The binder, an antibody Fv, covers a patch of strands and loops on the bacterial molybdopterin synthase sulfur carrier subunit. This surface mixes exposed aromatic and aliphatic side chains with charges of both signs.

Target sequence: MNINVLYFASLADEANCQQEQVTLAPDTSLAQLYEQLRDKHHFSRPQADLRVAVNDYFAKWDDPINDGDSVVFITPVAGG

Starting binder: VH: QVQLQQSDAELVKPGASVKISCKASGYTLIGRHMHWAKQKPEQGLEWIGYINLKDGSTKYNEKFKGKATLTADKSSSTAYMQLNSLTSEDSAVYFCKRGLFSHWGQGTTLTVSS VL: DIQMTQSPASLSVSVGETVTITCRASENVDFNLAWYQQKQGKSPQLLVYASDFLADGVPSRFSGSGSGTQYSLKINSLQSEDFGSYYCQHVTKHGSTFGGGTRLEIK

Co-folded model of the target and the binder:
């Protein structure tokens, strides 16, 4: 399945992009997706620091991903 | 910084229609849904619906189907809400709200005079 | 079609007190619950999103909690600027609803 991932703040800096298309195996969870991208981009933040949103709704990390989904990883804003 | 600027207050006659605008500036890619809410004086907030600014799809509160029509112009980063067949019950402040972090417009006061 | 029951409808409290406001959803909303503060004549402002994440610039005396169908906003050591109206909102793929609101007044 193919999805679009959006990055903000430090994740965008570490990924050196604001978005990317990702091809996933069937049944990949949001948690597995983040770990794959963390390994790929060397993200410093663990999953526990984040919230995840799918198609503008906050999701659980064990929620399924569907073809064509937009996935956003959200860090708490430390100020300003 | 994201700002949502709504159109000016409206004074209209019963039976007319009005179109309220909400323009985003300083905008980034966070959140594709523009929500609209109604608030009568000294009353609570009531959800009207949203429009997906990327594909134009809409979701409405059943109470507002036929009353409100949501549209958007992606090239100008502007969302619109048209209210039809106005009555005194439509007199309220109307807000737009966008994104996962709920940026709000300043509100548009609609007064339907008899 | 998800109903939100917010309580209490109003409170009269003194500066320095601790306040808890609750919202109960008729169905599970899975963290898709936000809390807003509204001053008279102003737009609502986000306090809490995703049930318990504090919005940027919001003082740490505010906190959100809850899961499933039960959610709370807590205000520790109330300040004079905290008086006003408070609303919860759920947003899911099925739509949205606001709670009925809580008016927080100085005693």
């Amino acid at each position: 399945m193919n999805i679009n991932v959006l990055y903000f703040a430090s994740l965008a800096d570490e990924a050196n992009c604001q978005q990317e298309q990702v091809t996933l195996a069937p049944d990949t969870s949001l948690a597995q997706l983040y770990e794959q991208l963390r390994d790929k981009h060397h993200f410093s933040r663990p999953q526990a620091d984040l919230r995840v949103a799918v198609n503008d709704y906050f999701a659980k990390w064990d929620d399924p991903i569907n073809d064509g989904d937009s996935v956003v990883f959200i860090t708490p804003v430390a100020g300003g | 910084q994201v700002q949502l600027q709504q159109s000016d207050a409206e004074l209209v006659k019963p039976g007319a229609s009005v179109k309220i605008s909400c323009k985003a500036s300083g905008y980034t890619l966070i959140g594709r849904h523009m929500h609209w809410a109604k608030q009568k004086p000294e009353q609570g907030l009531e959800w009207i619906g949203y429009i997906n600014l990327k594909d134009g799809s809409t979701k409405y509160n059943e109470k507002f189907k036929g009353k409100a029509t949501l549209t958007a112009d992606k090239s100008s980063s502007t969302a619109y809400m048209q209210l039809n067949s106005l009555t005194s019950e439509d007199s309220a402040v109307y807000f737009c709200k966008r994104g996962l972090f709920s940026h709000w417009g300043q509100g548009t006061t609609l007064t339907v005079s008899s | 079609d998800i109903q939100m029951t917010q309580s209490p409808a109003s409170l009269s409290v003194s500066v320095g007190e601790t306040v808890t406001i609750t919202c109960r959803a008729s169905e599970n909303v899975d963290f898709n619950l936000a809390w807003y503060q509204q001053k008279q004549g102003k737009s609502p402002q986000l306090l809490v999103y995703a049930s318990d994440f504090l919005a940027d610039g919001v003082p740490s005396r505010f906190s959100g909690s809850g899961s499933g169908t039960q959610y709370s906003l807590k205000i520790n050591s109330l300040q004079s600027e905290d008086f006003g109206s408070y609303y919860c909102q759920h947003v899911t793929k099925h739509g949205s609803t606001f709670g009925g609101g809580t008016r927080l007044e100085i005693k």

Numbering runs sequentially along each chain, without an antibody numbering scheme. The target's patch centres on D56, Y57 and F58, flanked by R51, K60, F8 and the stretch from I74 to V77. Every structure and outcome here is a computed prediction, not a laboratory measurement. Each variant is made from, and compared with, the best design so far.

## Variant 1

Q: What is the predicted binding consequence of heavy-chain L29→M / light-chain N32→K?

A: None. Heavy-chain M29 reaches target F8, while light-chain K32 still lies against target F58 but loses the hydrogen bond to its backbone and the contact with Y57. Gain and loss may cancel, and the starting design stays.

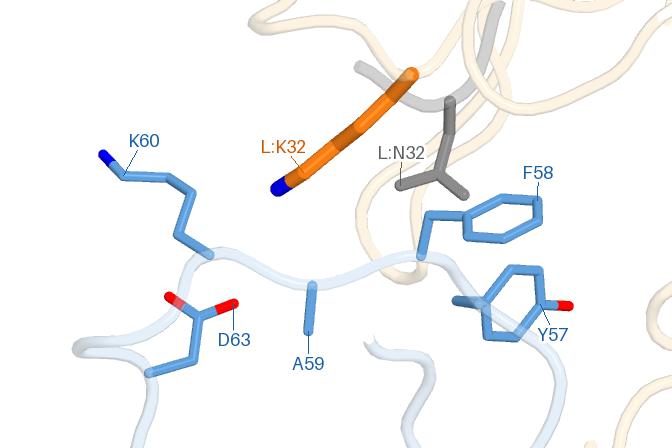
Light-chain N32→K near target Y57, F58 and K60, with the old side chain gray, the new one orange and target residues blue. The close-ups each come from a single predicted structure, whose polar contacts are dashed; the discussion ignores those that don't recur across predictions.

## Variant 2

Q: Should I expect heavy-chain R32→Q / light-chain Y49→M / A50→M / D56→A to boost binding?

A: No, expect little change. Heavy-chain Q32 preserves the hydrogen bonds to target D56 and S70, and the new light-chain residues keep their partners among target R51, F58 and V77. Much the same interface results, and nothing is kept.

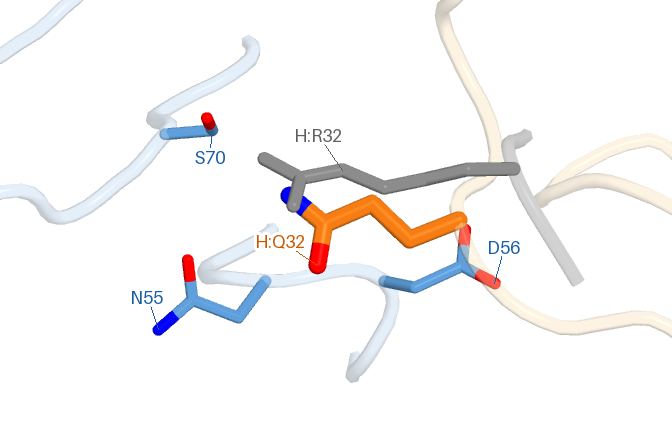
Heavy-chain R32→Q with target N55, D56 and S70.

## Variant 3

Q: Does heavy-chain L100→F / light-chain A50→R improve predicted binding?

A: No, it makes it worse. Both original residues rest against target F58, with light-chain A50 also meeting target R51. Crowding or charge repulsion is plausible, but the variant cannot be placed reliably, so its contacts offer no explanation.

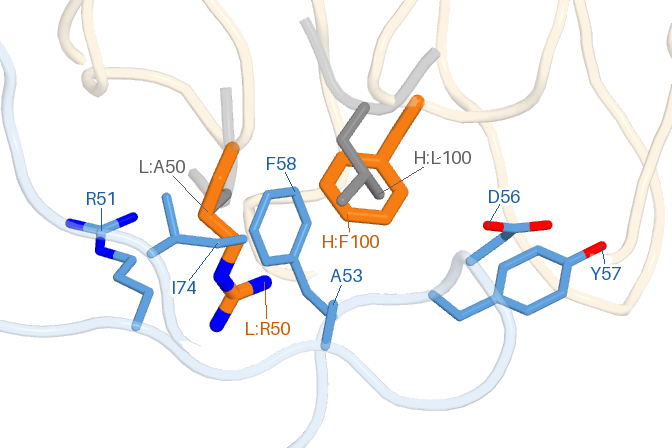
Heavy-chain L100→F / light-chain A50→R with target R51, D56 and F58.

## Variant 4

Q: Is heavy-chain Y50→E / F101→Y / light-chain V91→I likely to gain or lose affinity?

A: It is predicted to gain, and becomes the best design so far. Heavy-chain E50 retains the hydrogen bond to target Y57, heavy-chain K59 adds another, and the longer light-chain I91 settles against that ring. Heavy-chain Y101 trades target I74 for F8. New hydrogen bonds also join heavy-chain H33 to target D56 and light-chain Y49 to the target T75 backbone. The richer polar network may help, though no substitution can take sole credit.

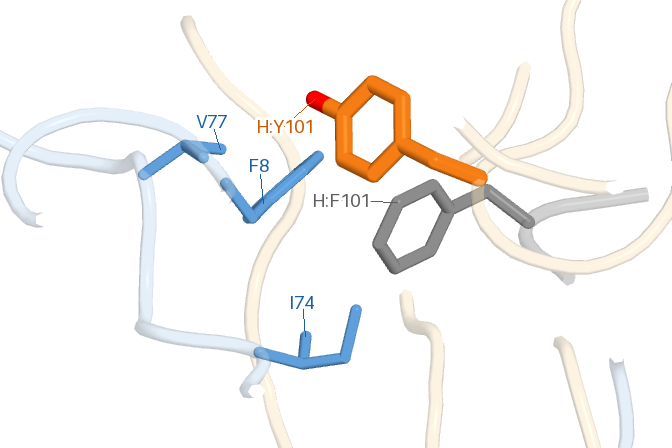
Heavy-chain F101→Y with target F8, I74 and V77.

## Variant 5

Q: Is the predicted effect of heavy-chain L29→P / light-chain F53→L on affinity positive, negative or null?

A: Negative. In the light chain, F53 spreads across target L50, R51, I74, T75 and P76, whereas leucine reaches only I74 and P76. Light-chain Y49 loses its bond to target T75, and heavy-chain P29 lets go of target Q18. The broad ring seems useful, although proline could also distort its own loop.

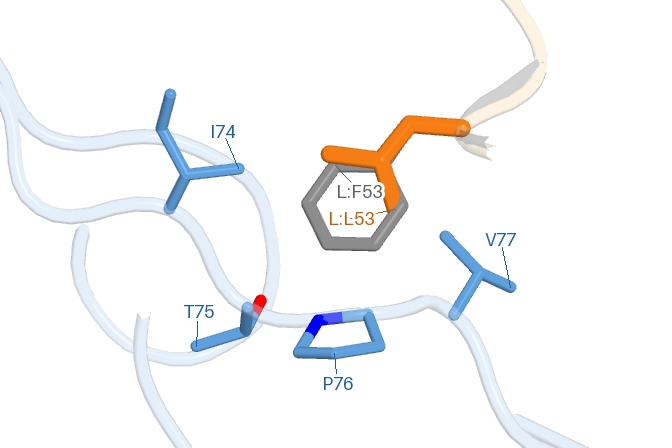
Light-chain F53→L with target I74, T75 and P76, the old binder overlaid on the new pose.

## Variant 6

Q: In brief, what is the predicted binding consequence of light-chain F31→M / A50→R / F53→L / K93→G?

A: A large decline. Light-chain R50 puts a positive charge beside target R51, L53 holds only target P76, G93 nearly leaves target Y57, and M31 finds no lasting partner. The binder shifts, losing heavy-chain hydrogen bonds to target D56 and Y57. Repulsion and thinner packing probably combine.

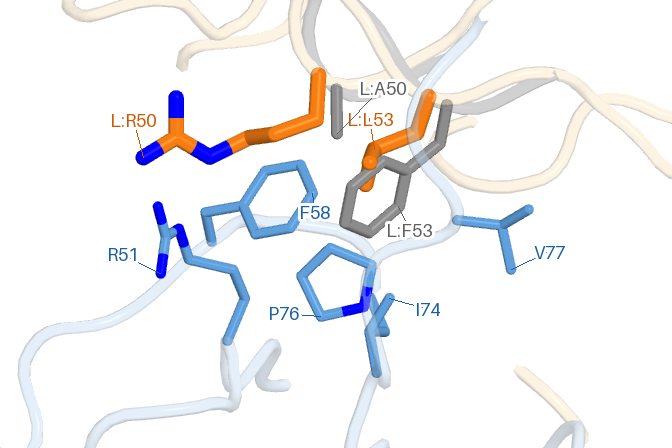
Light-chain F53→L / A50→R with target R51, F58 and P76, the old binder overlaid on the new pose.

## Variant 7

Q: Should I expect heavy-chain Y27→F / light-chain F31→L / D52→V to boost binding?

A: No, expect a decline. Valine cannot replace the salt bridge between light-chain D52 and target R51, a likely cost. Heavy-chain F27 also loses target Q18, while light-chain position 31 makes only glancing contact before and after.

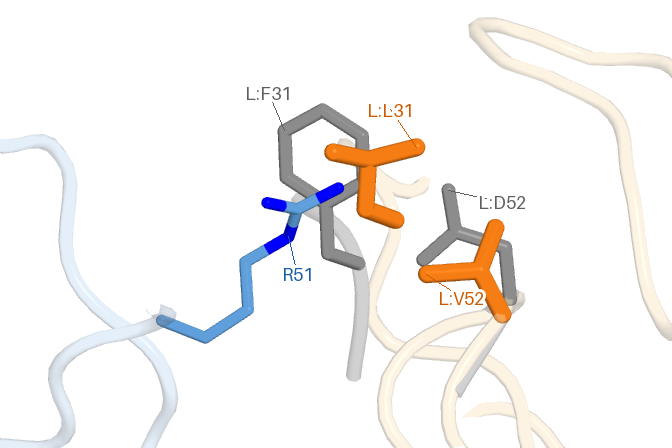
Light-chain F31→L / D52→V with target R51.

## Variant 8

Q: Does heavy-chain S57→A / light-chain D30→Y improve predicted binding?

A: No, it is roughly neutral and is not kept. Light-chain Y30 rests against target K60 in place of a salt bridge, apparently an even exchange. Heavy-chain position 57 has no stable contact either way.

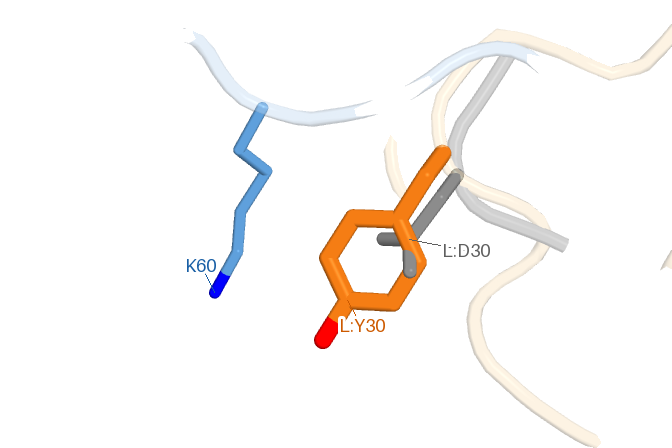
Light-chain D30→Y with target K60.

## Variant 9

Q: Is heavy-chain I30→G / light-chain F31→L likely to gain or lose affinity?

A: Likely neither, so the best design so far stands. Heavy-chain G30 gives up target F8, perhaps offset by heavy-chain L29 reaching target V72 and light-chain L31 meeting target R51. Tolerance of F31→L here suggests that the other substitutions hurt variant 7.

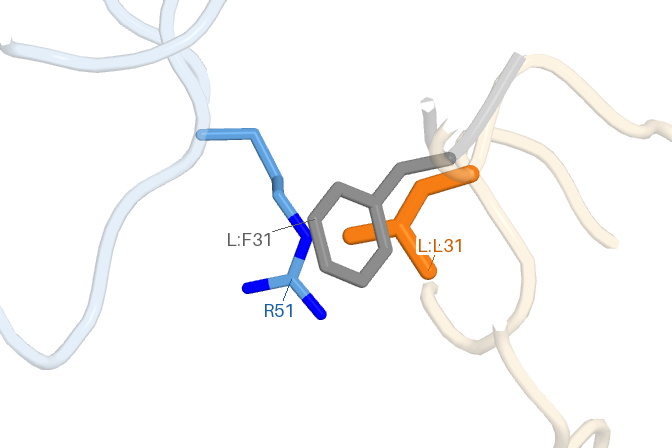
Light-chain F31→L with target R51.

## Variant 10

Q: Is the predicted effect of heavy-chain L29→I / Y101→W on affinity positive, negative or null?

A: Negative. Heavy-chain W101 leaves target F8 for A53, D56, F58 and I74, but heavy-chain I29 loses target Q18 and heavy-chain K59 loses its bond to target Y57. The larger ring may disturb the surrounding fit.

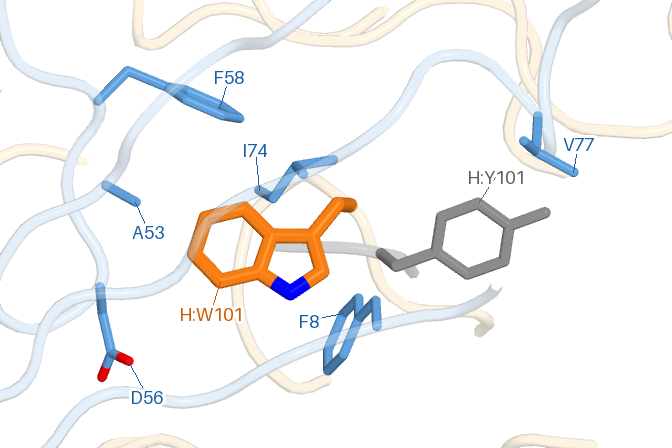
Heavy-chain Y101→W with target F8, A53, D56, F58 and I74.

## Variant 11

Q: What is the predicted binding consequence of light-chain D30→G / F31→I / I91→D?

A: None, and nothing carries forward. Light-chain G30 forfeits the salt bridge to target K60, and D91 only grazes target Y57. In possible compensation, light-chain I31 lies along target F58, A59 and K60. Target D56 exchanges hydrogen bonds with heavy-chain H33 for a salt bridge with heavy-chain R32.

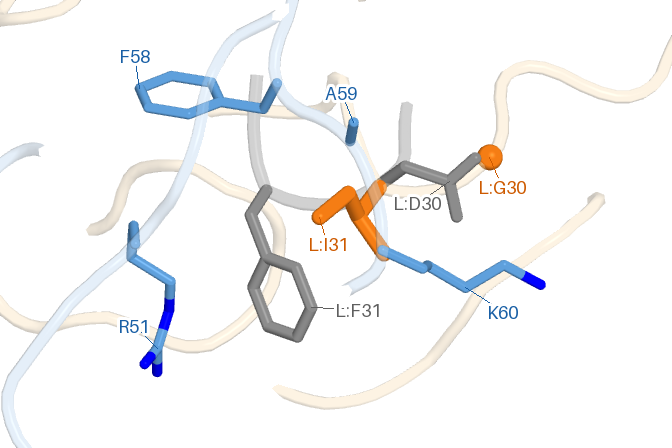
Light-chain F31→I / D30→G with target F58, A59 and K60.

## Variant 12

Q: Should I expect heavy-chain K54→L / light-chain D56→S to boost binding?

A: No, expect about the same binding, so neither is kept. Heavy-chain position 54 stays clear of the target. Light-chain S56 touches target V77 as aspartate and alanine do, suggesting that this contact needs no charge.

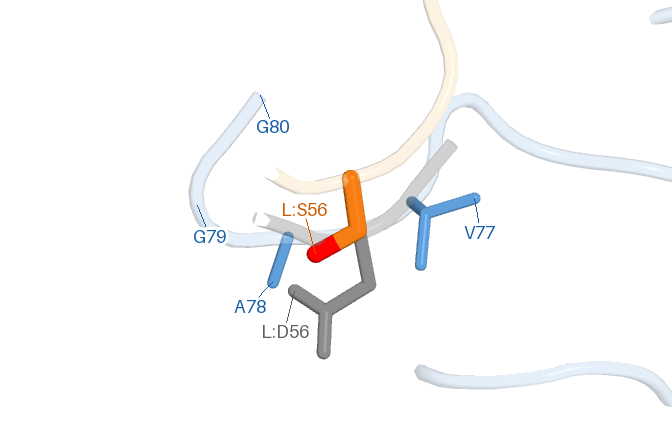
Light-chain D56→S with target V77, A78 and G79.

## Variant 13

Q: Does heavy-chain G31→L / L100→M / light-chain F53→Y improve predicted binding?

A: No, it makes it worse. Light-chain Y53 gains a hydrogen bond to target R51 but loses L50. Heavy-chain M100 trades target A53 for Y57, and heavy-chain L31 presses against target D56. A greasy side chain may suit that carboxylate poorly, but the contacts leave the cause uncertain.

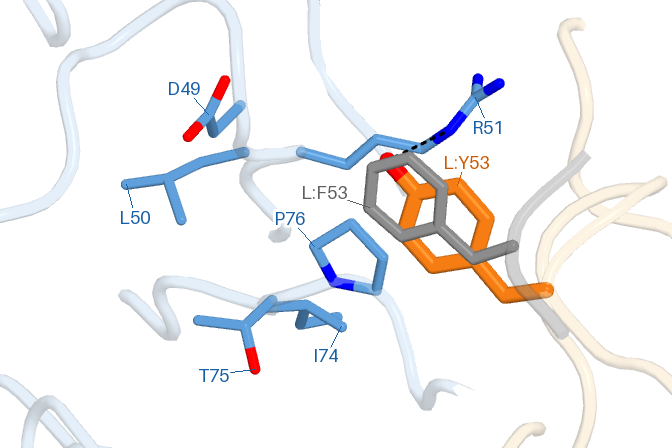
Light-chain F53→Y with target L50, R51, I74 and P76.

## Variant 14

Q: Is light-chain N32→M / D52→Y / A55→S likely to gain or lose affinity?

A: It is predicted to lose. Light-chain Y52 touches target R51 without pairing with its charge, M32 drops the hydrogen bond to the target F58 backbone, and S55 loses a faint contact with target V77. Since variant 1 tolerates losing that hydrogen bond, the salt bridge is the stronger suspect.

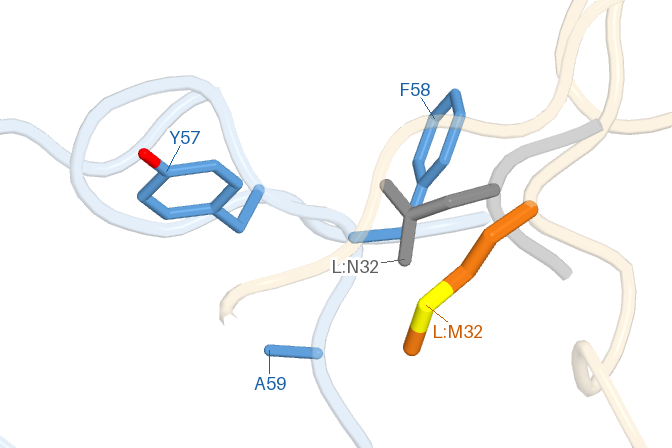
Light-chain N32→M with target Y57, F58 and A59.

## Variant 15

Q: Is the predicted effect of heavy-chain I30→K / Y101→W on affinity positive, negative or null?

A: Negative. Heavy-chain K30 leaves target F8 and merely brushes L6 and S70. Heavy-chain W101 keeps target F8 and adds A53, D56, F58, V72 and I74. Tryptophan again touches more without a better result, though it is never tested alone.

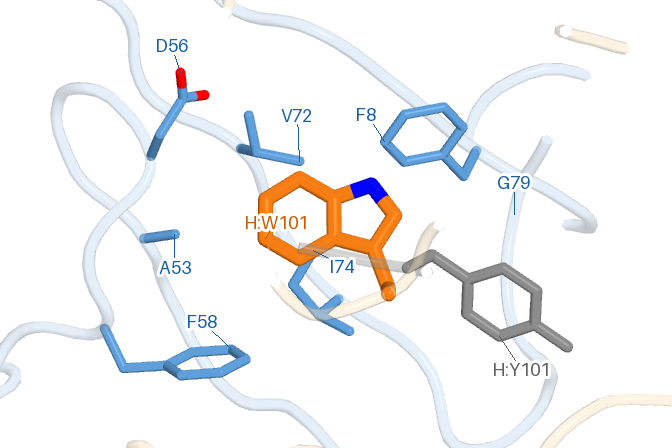
Heavy-chain Y101→W with target F8, D56, F58, V72 and I74.

## Variant 16

Q: In brief, what is the predicted binding consequence of heavy-chain G31→S / light-chain N32→D?

A: A large improvement, giving a new best design so far. Heavy-chain S31 only skims target D56, as glycine does, and light-chain D32 keeps target F58 without the backbone hydrogen bond. Elsewhere, heavy-chain I30 gains target V72 and light-chain Y49 gains target F8, while contacts with target L50 and R51 thin out. These small shifts do not readily explain so large a gain.

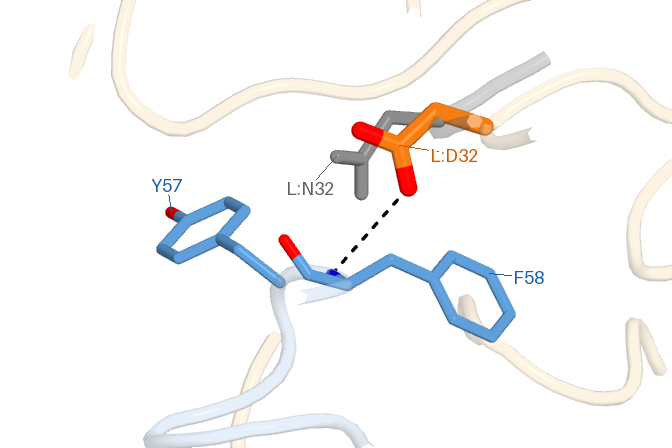
Light-chain N32→D with target Y57 and F58.

## Variant 17

Q: Should I expect heavy-chain R32→S / light-chain D30→Y / F31→V / D32→S to boost binding?

A: Yes, a boost is predicted, and all four are kept. Heavy-chain S32 retains the backbone hydrogen bond to target D56, which needs no long side chain. Light-chain Y30 turns a glancing contact into packing against target A59 and K60, V31 adds target F58 to R51, and S32 stays on F58. The light-chain loop may fit more closely, though the contributions cannot be separated.

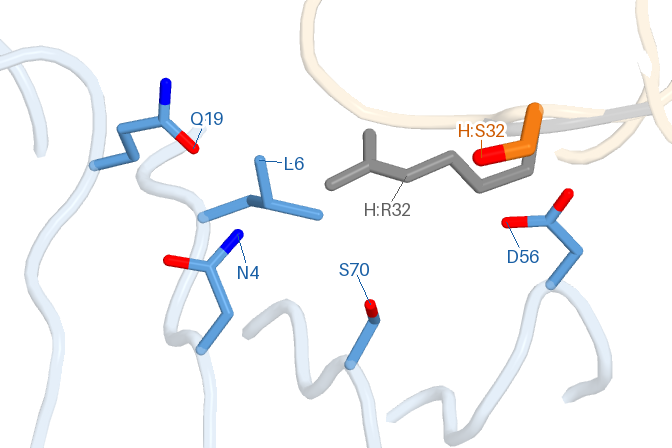
Heavy-chain R32→S with target L6, D56 and S70.

## What this target wants

Variant 17 is the best design overall, with a confidently modelled interface and much better predicted binding than the start. It carries heavy-chain G31→S / R32→S / Y50→E / F101→Y and light-chain D30→Y / F31→V / N32→S / V91→I.

Final binder: VH: QVQLQQSDAELVKPGASVKISCKASGYTLISSHMHWAKQKPEQGLEWIGEINLKDGSTKYNEKFKGKATLTADKSSSTAYMQLNSLTSEDSAVYFCKRGLYSHWGQGTTLTVSS VL: DIQMTQSPASLSVSVGETVTITCRASENVYVSLAWYQQKQGKSPQLLVYASDFLADGVPSRFSGSGSGTQYSLKINSLQSEDFGSYYCQHITKHGSTFGGGTRLEIK

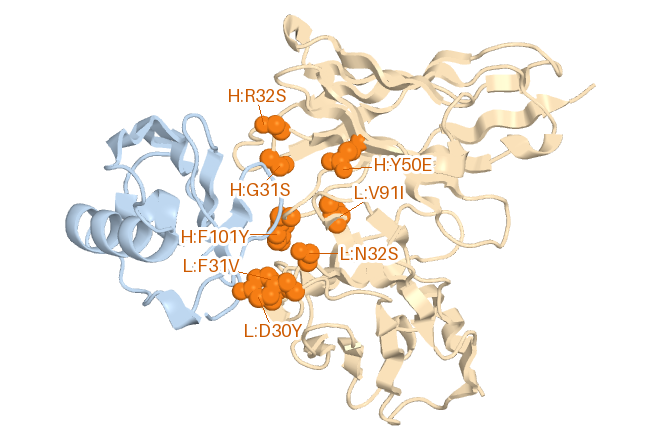
The final complex, with the target pale blue, the binder pale orange and side chains that differ from the start as orange spheres.

The predictions favor hydrogen-bonding partners for target D56 and Y57, supplied by the backbone of heavy-chain position 32 and by heavy-chain H33, E50 and K59. Around target F58 they favor compact side chains: heavy-chain L100 and light-chain V31, S32 and A50. They favor aromatic rings over target F8 and the I74 to P76 stretch, from heavy-chain Y101 and light-chain Y49 and F53. Target R51 appears to want the negative charge of light-chain D52, whereas target K60 accepts aromatic packing.

The predictions discourage arginine at light-chain 50, removing the acid at light-chain 52, leucine at light-chain 53 and tryptophan at heavy-chain 101. Each appears in two variants with weaker predicted binding, always alongside other substitutions, so these cautions remain inferences.